Student: The target is a Nudix hydrolase domain-containing protein from Cystobacterineae: MKRWVDALARTGYRGAYTLARLYWLVRHPRTEGVFVGVWHAGRVLLLQNSYKHQLSMPGGGMDGGESPEQAGARELHEEVGLRVEASTLRPVFETVGTSENKDDHVRFLELDVDHEPTLTIDDREVTWAAFIDLDTALRLPVSPLVRAYLEHARSRR

The starting nanobody, numbered sequentially, is: EVQLVESGGGLVQPGGSLRLSCTTSTSLSRANLNGWYRQAPGKQRELVASIMSNGKTDYADSMKGRFTISRDNARNTVFLEMNNLTTEDTAVYYCNALIRISPNAHDLYWGQGTQVTVSS

All structures and binding outcomes here are computed, not measured.

Up, down, or flat: binding after L33R?

Tutor: Far down, by prediction. Leu33, in the binder's CDR1, rests against the target's Leu140 and Pro141. Arginine leaves them to hydrogen-bond with target Gln48 and lie against Leu55, while the binder's Asn54 loses its own bond to Gln48. Abandoning a nonpolar patch and disturbing CDR2 probably outweighs the new bond.

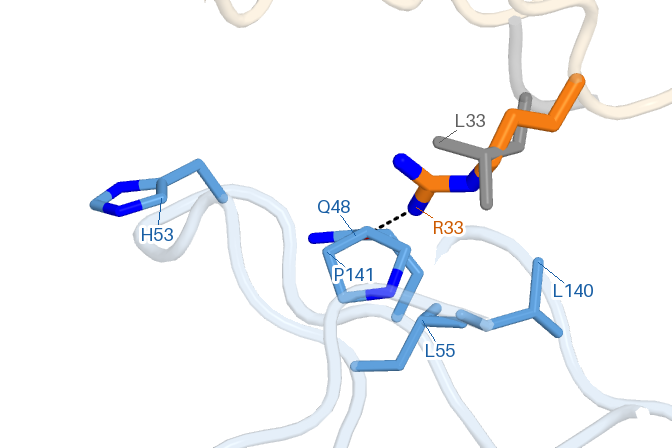
L33R beside target Gln48, Leu140 and Pro141, with the old side chain gray, the new one orange and target residues blue. Throughout, dashed lines are the polar contacts of just the one model drawn; the discussion ignores those that don't recur across predictions.

Student: Would ordering A105T give me a better binder than I have now?

Tutor: Yes, a better predicted binder, and it becomes the template. Ala105 in CDR3 hardly reaches the target. Threonine packs against target Arg43 and hydrogen-bonds to Glu116, though the binder's Asn104 gives up a bond to that glutamate. The larger side chain seems to fill unused space.

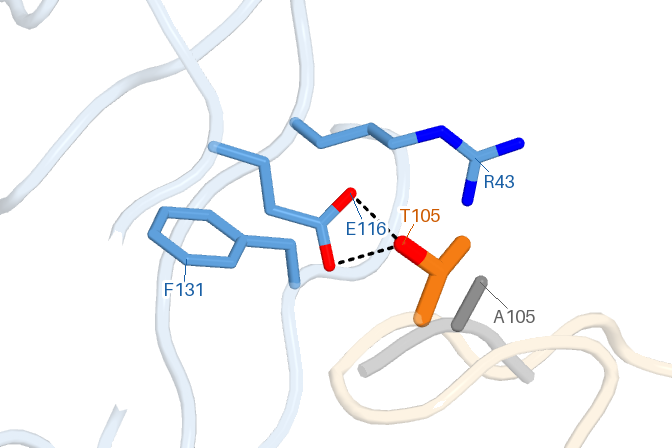
A105T with target Arg43, Glu116 and Phe131.

Student: True or false: L98F strengthens binding to the target.

Tutor: False; predicted binding gets much weaker. Leu98 in CDR3 touches target Trp128, Ile132 and Leu140. Phenylalanine loses Leu140, and the binder's Asn104 lets go of target Glu116 and Pro117. The rigid ring may fit badly enough to shift the loop.

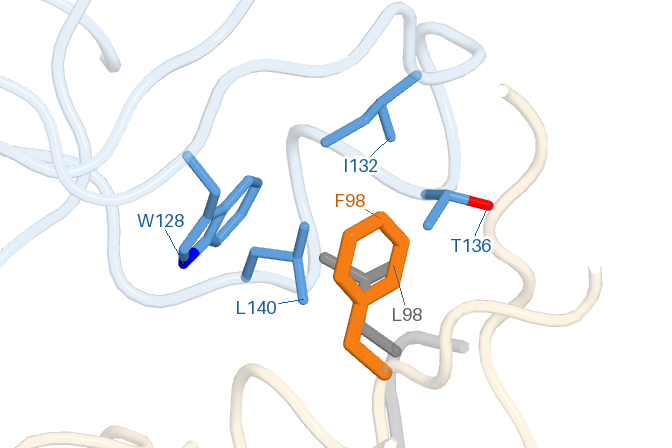
L98F with target Trp128, Ile132 and Leu140.

Student: Does S50R send binding up, down, or nowhere?

Tutor: Sharply down in the prediction. Ser50 in CDR2 only grazes target Pro141. Arginine packs against it, but hydrogen bonds disappear from the binder's Tyr37, Asn54 and Asp58 to the target's Arg139 backbone, Gln48 and Gln54, respectively. Its bulk probably displaces those neighbors.

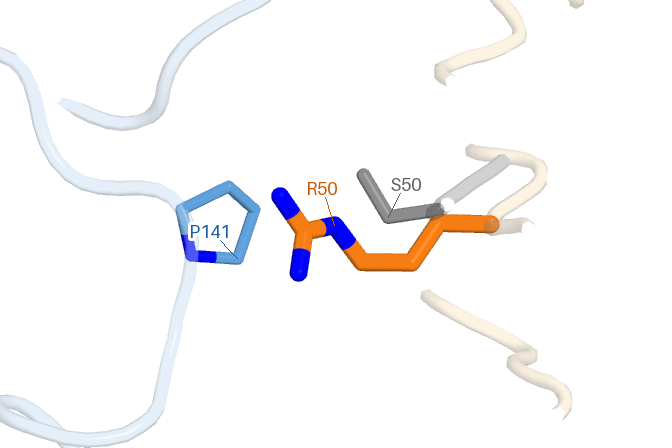
S50R with target Pro141.

Student: Would L108I be a better binder to order?

Tutor: No, it is predicted to be worse. Leu108 in CDR3 lies against target Thr136 and Leu140; isoleucine keeps only Thr136. The loop also loses backbone hydrogen bonds to target Glu116 and Phe131. The side chains are equally large, so branching nearer the backbone is the likely problem.

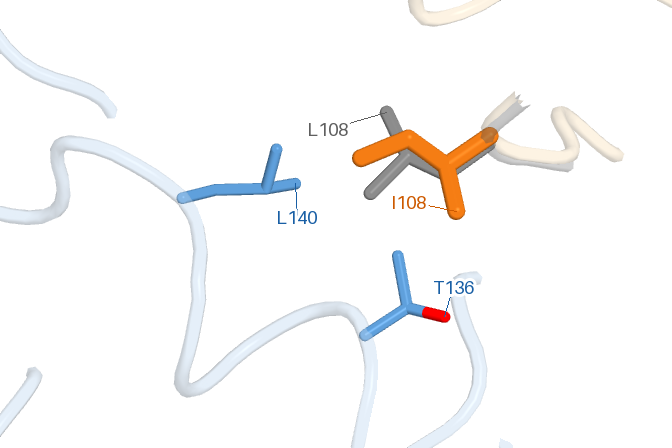
L108I with target Thr136 and Leu140.

Student: True or false: N104T strengthens binding.

Tutor: False; predicted binding is essentially unchanged. Like asparagine, threonine at this CDR3 position touches target Glu116 and Leu119 and pairs backbone to backbone with Phe131. It drops the hydrogen bond to target Pro117's backbone, which appears dispensable.

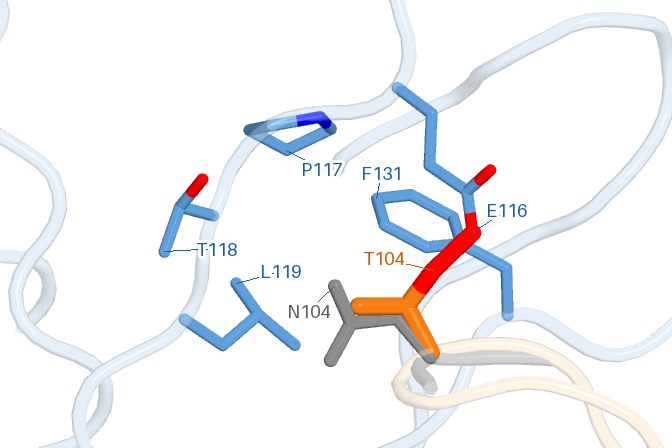
N104T with target Glu116, Pro117, Leu119 and Phe131.

Student: Up, down, or flat after L33W?

Tutor: Well down, as modelled. Tryptophan keeps leucine's contacts with target Leu140 and Pro141, but the binder's Met52 and Asp58 lose hold of target Gln54. As with arginine, a large side chain here seems to unsettle CDR2, even when it is hydrophobic.

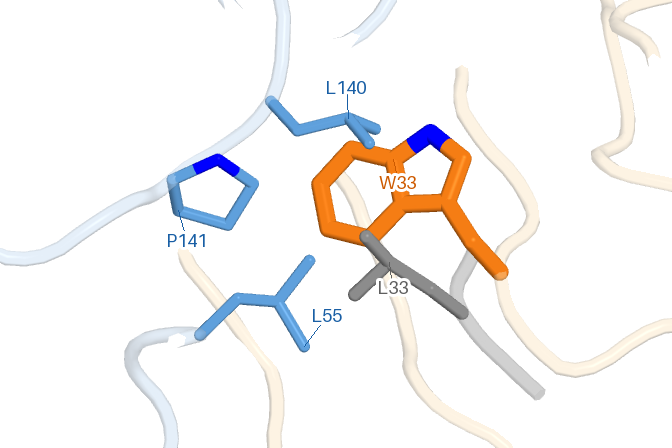
L33W with target Leu55, Leu140 and Pro141.

Student: Would ordering H106K get me a better binder?

Tutor: No, a far worse one is expected. Lysine retains this CDR3 histidine's packing on target Trp128 and Ala130 and its backbone pairing with Phe131. A backbone bond to target Arg43 goes, and the binder's Arg45 comes near the like-charged target Arg139. A long, charged chain may suit this nonpolar spot poorly, though the contacts don't fully explain so large a drop.

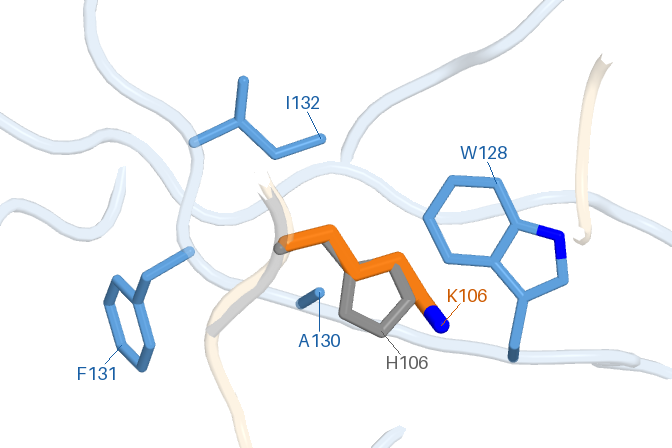
H106K with target Trp128, Ala130 and Phe131.

Student: True or false: N104A strengthens binding.

Tutor: True, predicted binding improves, and this mutant is the new template. Alanine gives up the bond to target Pro117, keeps the backbone bonds to Glu116 and Phe131, and adds packing against Phe131. The binder's Ser102 also gains a hydrogen bond to Glu116. A smaller side chain may let the loop settle better.

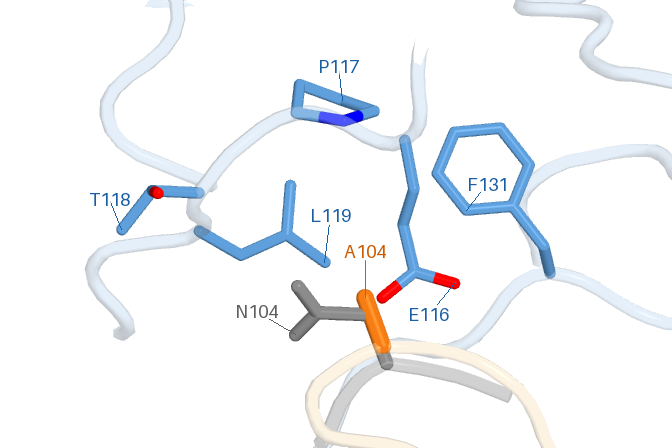
N104A with target Glu116, Leu119 and Phe131.

Student: And T105K: up, down, or flat?

Tutor: Flat, by prediction, so threonine stays. Lysine loses the hydrogen bond to target Glu116 and brings a positive charge near Arg43, yet still packs against that arginine. Reaching Arg43, which both do better than alanine, may matter more than the bond.

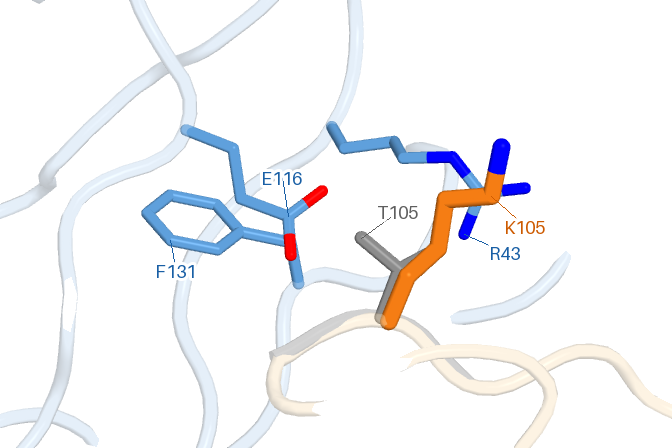
T105K with target Arg43 and Glu116.

Student: Would I get a better binder by ordering H106A?

Tutor: Yes, the prediction is better, and the template takes this change too. Alanine loses target Ala130 but still touches Trp128 and pairs with Phe131's backbone. The binder's Arg100 now hydrogen-bonds to target Ala129's backbone, and its Asn32 replaces Asn54 as the partner of target Gln48. Despite a few lost contacts elsewhere, removing bulk seems to help CDR3 fit along the target's strand.

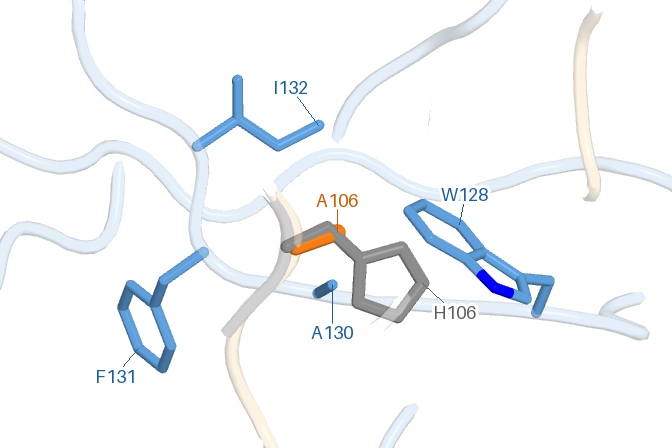
H106A with target Trp128, Ala130 and Phe131.

Student: True or false: A104G strengthens binding.

Tutor: False; computed binding is about the same, and alanine stays. Glycine loses the packing against target Glu116, Leu119 and Phe131, but keeps the backbone pairing with Phe131 and regains a backbone bond to Glu116. This position seems to work mainly through its backbone.

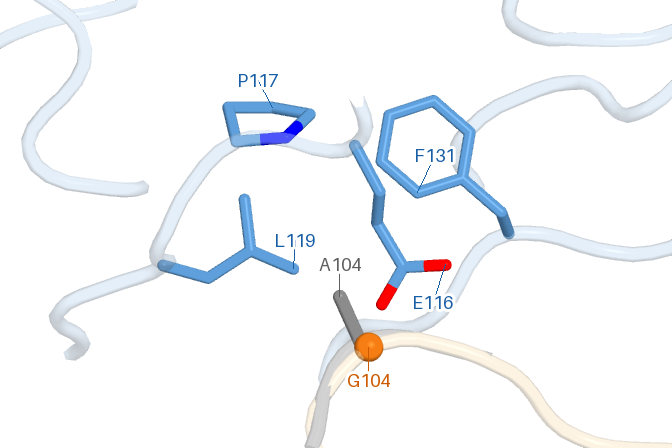
A104G with target Glu116, Leu119 and Phe131.

Student: Up, down, or flat with A106Y?

Tutor: Steeply down, the prediction says. Tyrosine hydrogen-bonds to target Trp128 and adds packing on Ala130 and Ile132, but the backbone pairing with Phe131 is lost. So are the bonds from the binder's Arg100 and Ser102 to target Ala129 and Glu116. The ring probably pries the loop away, consistent with alanine also outdoing histidine and lysine here.

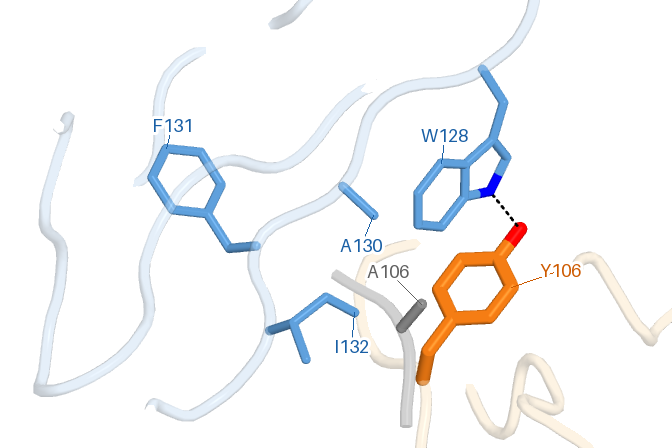
A106Y with target Trp128, Ala130, Phe131 and Ile132.

Student: Would ordering N32Y improve on my current binder?

Tutor: No, it is predicted to be equivalent, so the template stands. Tyrosine at this CDR1 position still touches target Trp128 but loses asparagine's hydrogen bond to Gln48. The binder's Asn54 takes up that bond again, which may compensate.

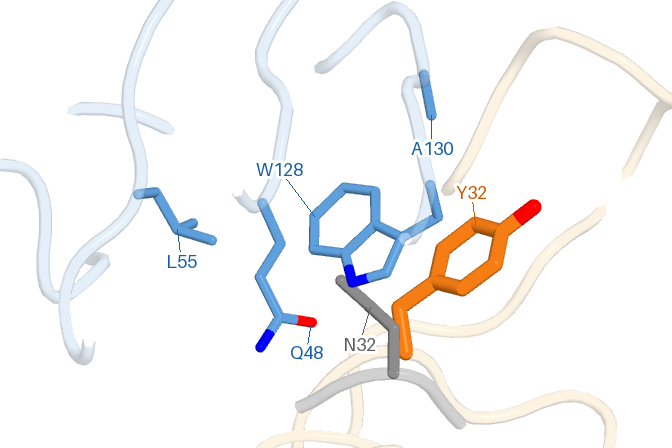
N32Y with target Gln48 and Trp128.

Student: True or false: S53K strengthens binding.

Tutor: False; predicted binding hardly moves, and serine stays. Ser53 in CDR2 merely brushes target Gln48, and lysine finds no lasting contact, so this side chain probably contributes little.

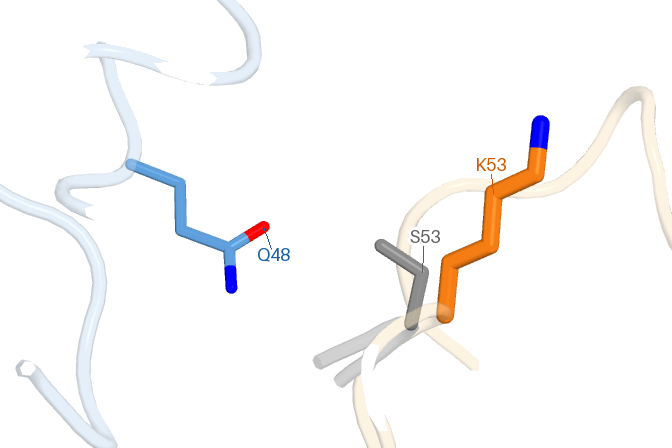
S53K with target Gln48.

Student: Which design comes out best overall?

Tutor: The one carrying A105T, N104A and H106A, predicted to bind far better than the start, with a confidently modelled interface: EVQLVESGGGLVQPGGSLRLSCTTSTSLSRANLNGWYRQAPGKQRELVASIMSNGKTDYADSMKGRFTISRDNARNTVFLEMNNLTTEDTAVYYCNALIRISPATADLYWGQGTQVTVSS

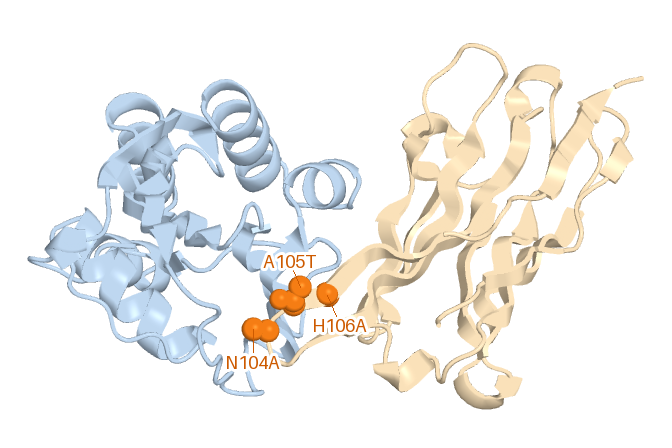
The final complex, with the target pale blue, the binder pale orange and side chains that differ from the start as orange spheres.

Student: So what does this target want from a binder?

Tutor: The predictions favor a CDR3 that pairs its backbone with target Phe131 through small residues: alanine or glycine at binder position 104, and alanine at 106. Between them, threonine or lysine reaches target Arg43, which also forms a salt bridge with the binder's Asp107 in the final model.

They favor keeping the binder's leucines at 33, 98 and 108 against the largely nonpolar surface formed by target Trp128, Ile132, Thr136, Leu140 and Pro141. Around these, the binder's Tyr37 hydrogen-bonds to target Arg139's backbone, while its Met52 and Asp58 hold the loop around target Gln54; those binder residues were never varied. Binder positions 32 and 53 look tolerant.

The predictions disfavor bulky side chains at binder positions 33, 50 and 106, phenylalanine at 98 and isoleucine at 108. Here, a new contact seldom seems to repay disturbing those already in place.